# Redesigning an antibody Fv against an acyl carrier protein

Our target was an acyl carrier protein from Actinomycetes: MSTIEERVRKTVAEQLGVDPGVVTNEASFSGDLGADSLGVVELVLAIEDEFGIRLPEVRAREITTVQEAVDCLTALG

The starting binder was this antibody Fv: VH: EVQLVESGGGVVQPGGSLRLSCAVSGFTLSRYTMHWVRQAPGKGLDWVSLIKNGDGEKYYADSVKGRFTISRDSSKNSLYLQMNSLRTEDTALYYCAKGDGPGKGSGQYRMAIWGQGTMVTVSS VL: DIQMTQSPSSLSASVGDRVTITCRASQSIWLRLNWYQQKPGKAPKLLIYVASYLRSGVPSRFSGSGSGTDFTLTISSLQPEDFATYYCQQYYYSVSTFGPGTKVDIK

This is the structural model for those sequences.
């Protein structure tokens, strides 16, 4: 059984093609993990697919770090 | 060279069955999400089904649920669409299409490479 | 399923014209929208994905915009090879729907 945090970090590492070791909760998708604007959008879509959820557009646009994704998913659930 | 070749279309009566095949080459079938899309003569595109890369989760348009089954056989490099309980409104050219890039994300849901289509006619 | 509409259903234009096609979803799909071009007797061709990103090899005169429910495909200066039918496609939760298409004809 994987925690929300473990599932988010795994999805981020796989989606961006980065070493899981650099995917910290504080890592920003663009600044720290090197995602361009498309990469950030694609990552949010991949997280939604992993968790079987739909985020309001306003909330989806706010997710820029691993911790923000974890916080959003935790609040939904 | 990536190629998708559909076959198995034909003329069938309402209530009948057909199995469509899509022979693929130039890529590993199970690593990509694969789609079926149909187009009735003179009409628009109508998405039918997909099978996801990896463990092969399947999704269907409401109009075909319970009647159509998507499947694949990696040893034969082939995608299939089993069509049962066919109706006249199923008459269409059926395309198979390959998703864009392996893995997760939105690339699964955009159809980057298409076959030529195989025609299915359902008439009495 | 999420319903998609397109406007106009057809249009006539001259080479060099700016062409705008709209697509509307029955509920918010955020950026889950692709655009395709289809010429008679040919399979569709993917042009734009994630609402606004051009597929490699697609001419820069094509652009996409929008999010949520309203999306636009623009051809900034229509060329002879652009006379075709254009379809939008949504893919909310792995289930897709195409719009009904917009036919672009020679004036």

I'll call its heavy chain HC and its light chain LC, numbering each sequentially rather than by an antibody scheme. Every structure here was modelled, and every effect on binding is an estimate that no experiment has tested.

The site was mostly helical, with hydrophobic target residues such as L38, V41, V44 and L45 among the acidic E42, E48 and D49, and a loop running from R54 to P56. The LC initially covered the hydrophobic part, while the HC made polar contacts with acidic side chains. Each design was compared with the best so far, which I'll call the reference.

## W to R at LC position 30

We begin in CDR-L1, where W to R at position 30 gave a predicted loss. The tryptophan had rested against target V44, L45, E57 and A60, whereas the arginine design could not be placed reliably. A flexible, charged side chain was probably a poor substitute for a broad ring on this mostly nonpolar patch.

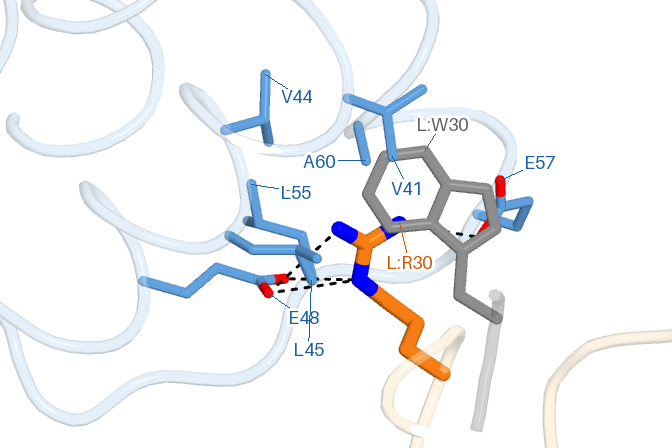
W to R at LC position 30 is shown near target V44, L45 and E57, with the old side chain gray, the new one orange and target residues blue. Here and below, any dashes link polar atoms that lie close in one sampled model; the text goes by what most predictions agree on, which may be fewer bonds.

## W to K at LC position 30

With W to K at LC position 30, the Fv was predicted to bind much more weakly. No dependable pose emerged, so we can only infer that lysine failed to cover the surface around target L45 and A60. The reference kept its tryptophan.

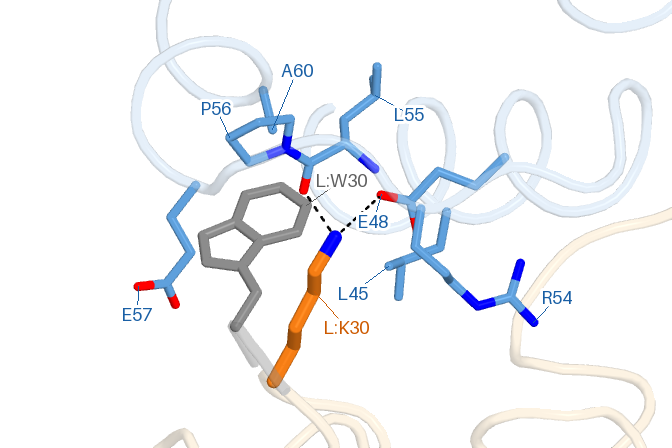
W to K at LC position 30 appears beside target L45, E48 and A60.

## R to D at HC position 110, R to I at LC position 32

Combining R to D at HC position 110 with R to I at LC position 32 was computed to be unfavorable. Salt bridges disappeared from both CDR-H3 and CDR-L1, to target E42 and E48 respectively. The isoleucine still touched target L45, and LC Y92 gained contacts, but these apparently could not offset the poorer charge match. Both arginines stayed.

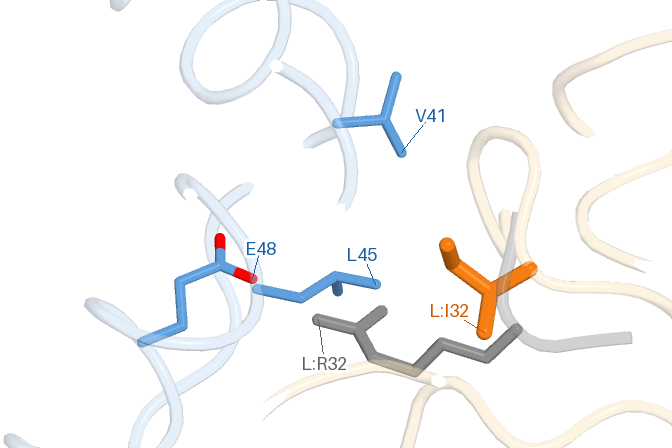
R to I at LC position 32 is drawn with target V41, L45 and E48.

## G to T at HC position 107, Q to E at LC position 27

Next came G to T at HC position 107 and Q to E at LC position 27, which left predicted binding about the same. The CDR-H3 glycine had only grazed target E42, and neither new residue engaged the target consistently. HC S106 lost its backbone hydrogen bond to target E42, and the reference stood.

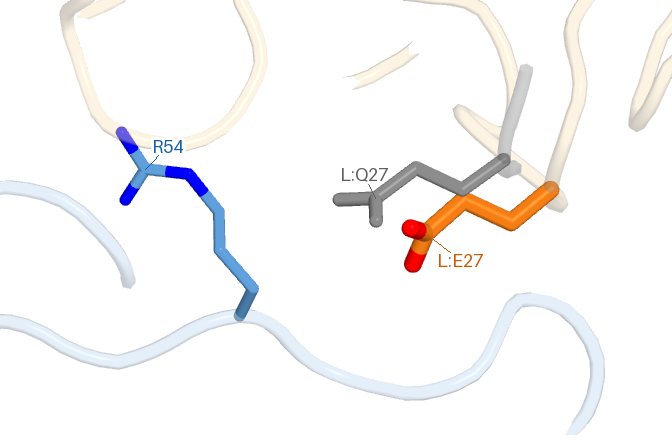
Q to E at LC position 27 is shown with target R54.

## Y to W at HC position 109, W to M at LC position 30

The pairing of Y to W at HC position 109 and W to M at LC position 30 was strongly disfavored by the calculation. The CDR-H3 tyrosine had only brushed target D49, and the new pose was too uncertain to interpret. Losing LC W30 was the likelier cause, given the earlier designs, though the replacements were not separated.

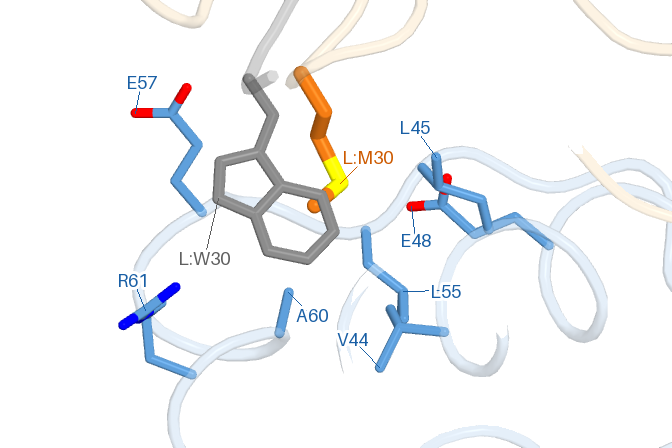
W to M at LC position 30 appears near target V44, L45 and A60.

## Y to F at LC position 53, Y to Q at LC position 93

Y to F at LC position 53, together with Y to Q at LC position 93, brought a predicted loss. In CDR-L2, phenylalanine still lay against target L38 but lacked the hydroxyl to hydrogen-bond with S37. In CDR-L3, glutamine hardly reached target R54, where tyrosine had both packed and hydrogen-bonded. Either replacement could have been responsible, and neither was kept.

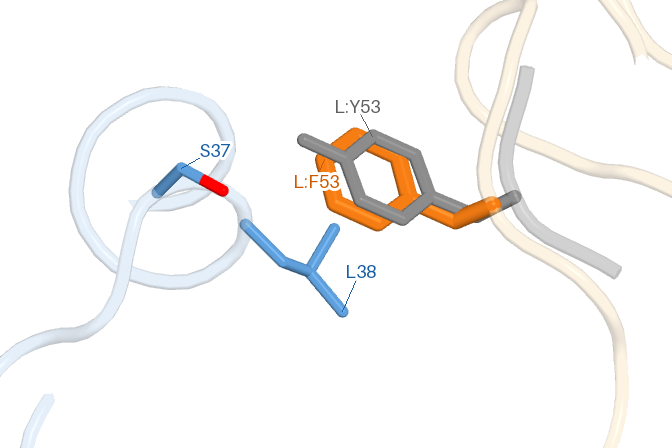
Y to F at LC position 53 is drawn beside target S37 and L38.

## R to Q at LC position 55, Y to F at LC position 91

The design with R to Q at LC position 55 and Y to F at LC position 91 was predicted to bind much more tightly and became the reference. The contacts offered little explanation. Position 55, in CDR-L2, had no persistent target contact before or after, and position 91, in CDR-L3, lost a faint touch on target L45. Elsewhere, LC R32 gained packing against target R54.

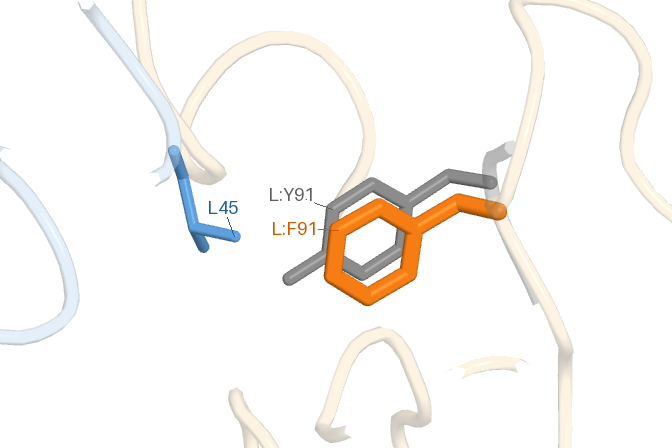
Y to F at LC position 91 is shown with target L45.

## V to P at LC position 95

V to P at LC position 95 produced a predicted gain and was carried forward. Neither residue held a contact with the target, but LC F91 now settled against target L45. Proline restricts the backbone, so it may have steadied CDR-L3 in a useful shape.

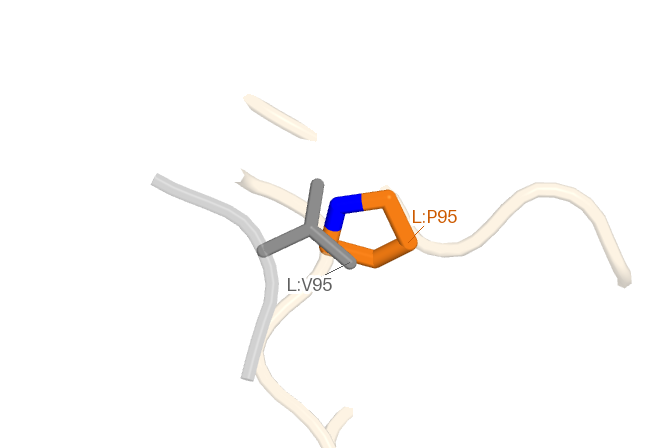
V to P at LC position 95 appears with no target residue close enough to draw.

## F to I at LC position 91

The calculation disfavored F to I at LC position 91. The packing against target L45 gave way to a marginal contact with target R54, suggesting that the shorter, branched side chain could not reach as the ring had. Phenylalanine remained.

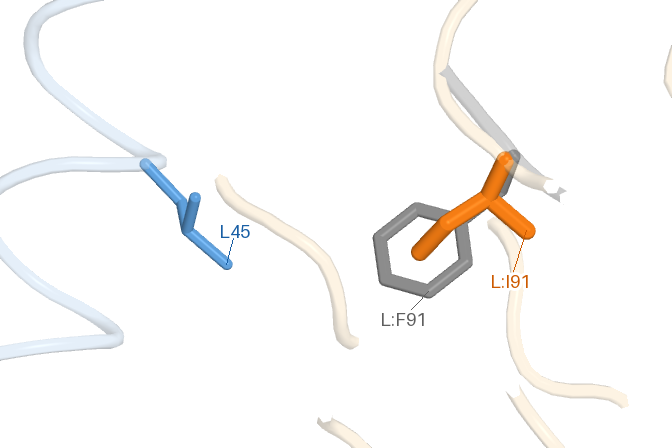
F to I at LC position 91 is drawn with target L45.

## V to L at LC position 50, F to M at LC position 91

For V to L at LC position 50 plus F to M at LC position 91, the result was a large predicted loss. In CDR-L2, leucine packed against target L45, which valine had only skimmed, but methionine gave up the phenylalanine's contact there. HC Y109 gained contacts with target E42, while HC K104 lost its packing and its salt bridge to target E50. The cost could not be assigned to either replacement alone.

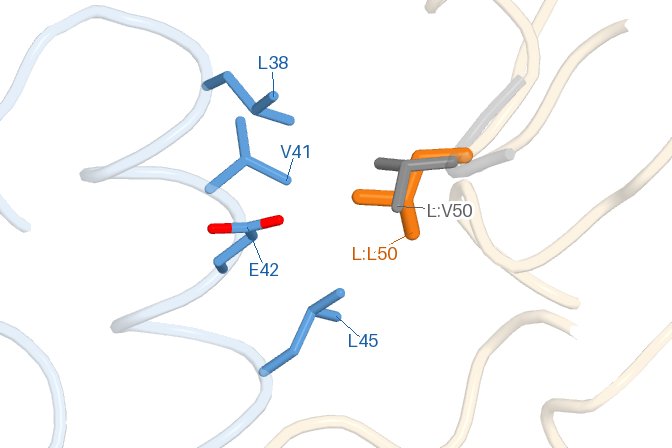
V to L at LC position 50 appears among target L38, V41, E42 and L45.

## G to A at HC position 105, R to F at HC position 110

Within CDR-H3, G to A at position 105 with R to F at position 110 was computed to be unfavorable. The glycine's backbone hydrogen bond to target D49 was exchanged for glancing contacts with target E14, Q15 and A46. Salt bridges from HC R110 to target E42 and from HC K104 to target E50 also vanished, plausibly contributing to the loss.

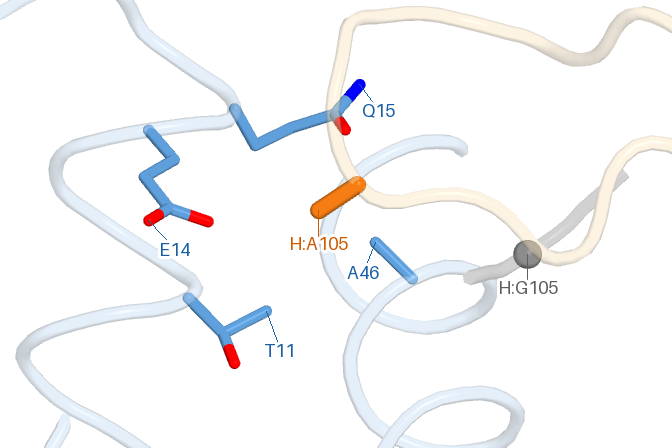
G to A at HC position 105 is shown near target E14, Q15 and A46, with the old binder laid onto the new pose.

## G to V at HC position 105, S to D at LC position 28

G to V at HC position 105, alongside S to D at LC position 28, was favored by the calculation, and both entered the reference. Valine lay against target L45, A46 and D49, and the backbone hydrogen bond moved from D49 to E42. HC G103 gained a backbone hydrogen bond to target Q15, while HC K104 left target A46 and E50 for E42.

In CDR-L1, where serine had scarcely met target E57, aspartate packed against P56 and E57 and hydrogen-bonded to the latter's backbone. Together, the added contacts apparently outweighed a lost salt bridge and the closeness of two negative charges.

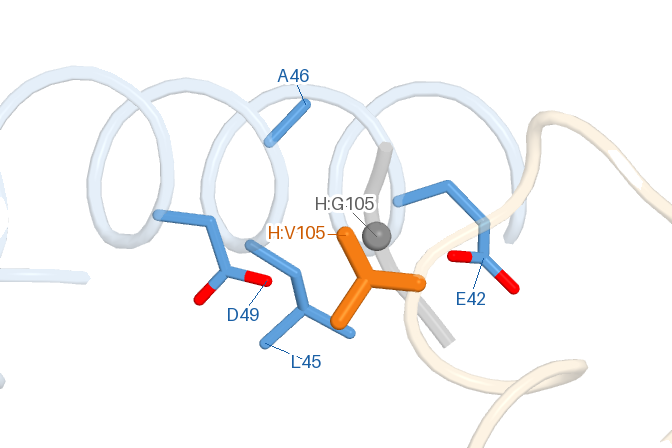
G to V at HC position 105 is drawn with target E42, L45, A46 and D49.

## Y to R at HC position 109

After Y to R at HC position 109, the design was predicted to bind more weakly. The tyrosine had made no lasting contact, whereas arginine formed a salt bridge with target D49 but sat near the positive target R54. Meanwhile, LC R32 lost its own bridge to D49 and its packing against R54. The new arginine may have competed for a partner already taken.

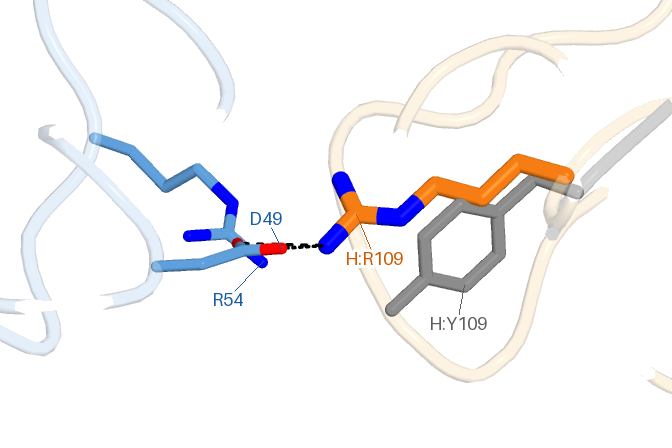
Y to R at HC position 109 appears beside target D49 and R54.

## S to R at HC position 106, W to Y at LC position 30

S to R at HC position 106 and W to Y at LC position 30 together gave a large predicted loss. The CDR-H3 serine had hydrogen-bonded to target E42 through both backbone and side chain, and the tryptophan had covered the hydrophobic patch. Either interaction might have suffered, but the model gave no trustworthy pose to check.

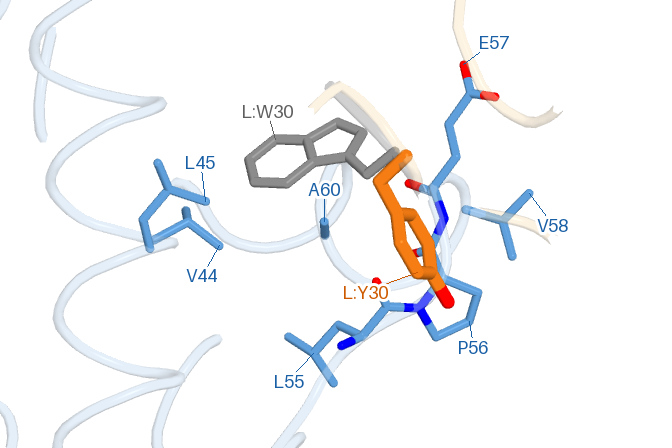
W to Y at LC position 30 is shown near target V44, L45 and A60, with the variant laid onto the earlier design's pose.

## Y to H at HC position 109, Y to L at LC position 53

The combination of Y to H at HC position 109 and Y to L at LC position 53 was computed to be strongly unfavorable. Histidine, like the tyrosine before it, made no stable target contact. Leucine still touched target L38 but lost the hydrogen bonds to S37 and the L38 backbone, and some packing elsewhere disappeared. That made the LC replacement the more plausible cause, without isolating it.

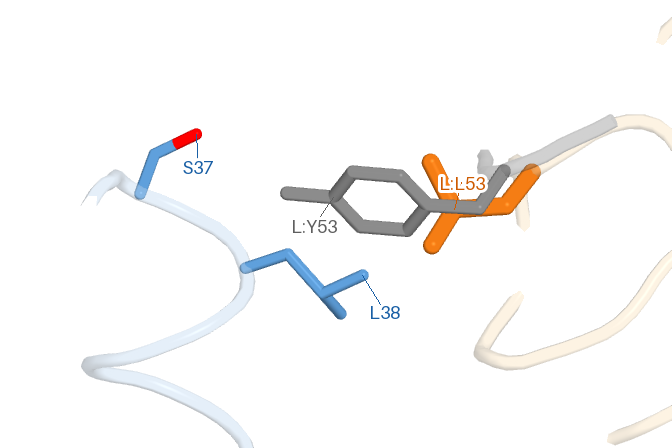
Y to L at LC position 53 is drawn with target S37 and L38.

## Y to K at LC position 53

With Y to K at LC position 53 alone, the Fv was predicted to bind far more weakly. Lysine retained packing against target L38 but made neither of the tyrosine's hydrogen bonds, and CDR-H3 lost contacts with target Q15 and E42. Touching L38 was apparently not enough without a ring holding a hydroxyl in place.

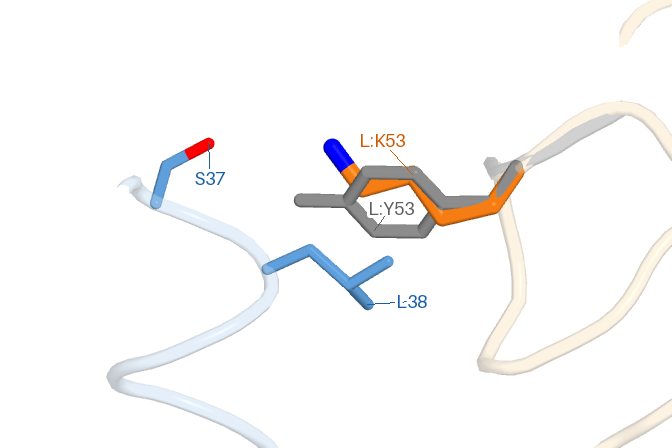
Y to K at LC position 53 appears beside target S37 and L38.

## What the predictions favored

The best design carried G to V at HC position 105 and, on the LC, S to D at position 28, R to Q at position 55, Y to F at position 91 and V to P at position 95. It was predicted to bind much more tightly than the start, with a confidently modelled interface.

Its sequence was: VH: EVQLVESGGGVVQPGGSLRLSCAVSGFTLSRYTMHWVRQAPGKGLDWVSLIKNGDGEKYYADSVKGRFTISRDSSKNSLYLQMNSLRTEDTALYYCAKGDGPGKVSGQYRMAIWGQGTMVTVSS VL: DIQMTQSPSSLSASVGDRVTITCRASQDIWLRLNWYQQKPGKAPKLLIYVASYLQSGVPSRFSGSGSGTDFTLTISSLQPEDFATYYCQQFYYSPSTFGPGTKVDIK

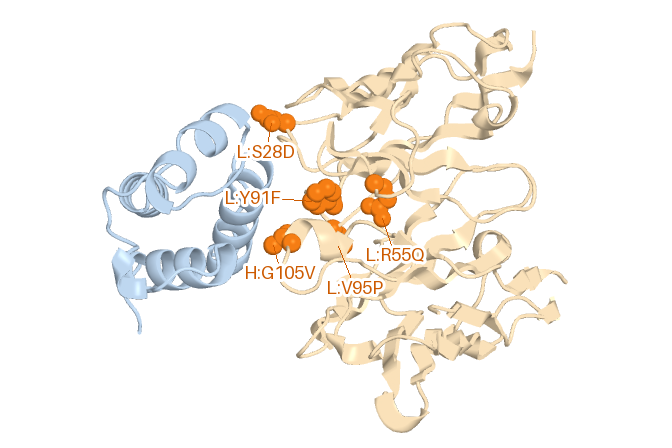
The whole final complex is shown with the target pale blue, the binder pale orange and side chains that differ from the start as orange spheres.

So what did this target want? The predictions favored aromatic side chains on its hydrophobic surface: tryptophan at LC 30 over target V41, V44, L45 and A60, and tyrosine at LC 53, both packing and hydrogen-bonding around target S37 and L38. Phenylalanine was preferred to isoleucine at LC 91, and proline to valine at LC 95, perhaps for loop shape.

Around that core, the favored design matched target E48 and D49 with LC R32, hydrogen-bonded to target E42 through the small HC S106, and added packing through HC V105 and LC D28. It also kept HC R110, although that salt bridge was not among the final contacts. The evidence for these residues, and for LC Q55, came from paired replacements and was less specific.

The predictions argued against putting positive or aliphatic side chains in place of LC W30 or Y53, stripping away arginines that faced acidic residues, and adding an arginine where the acidic partner was already engaged.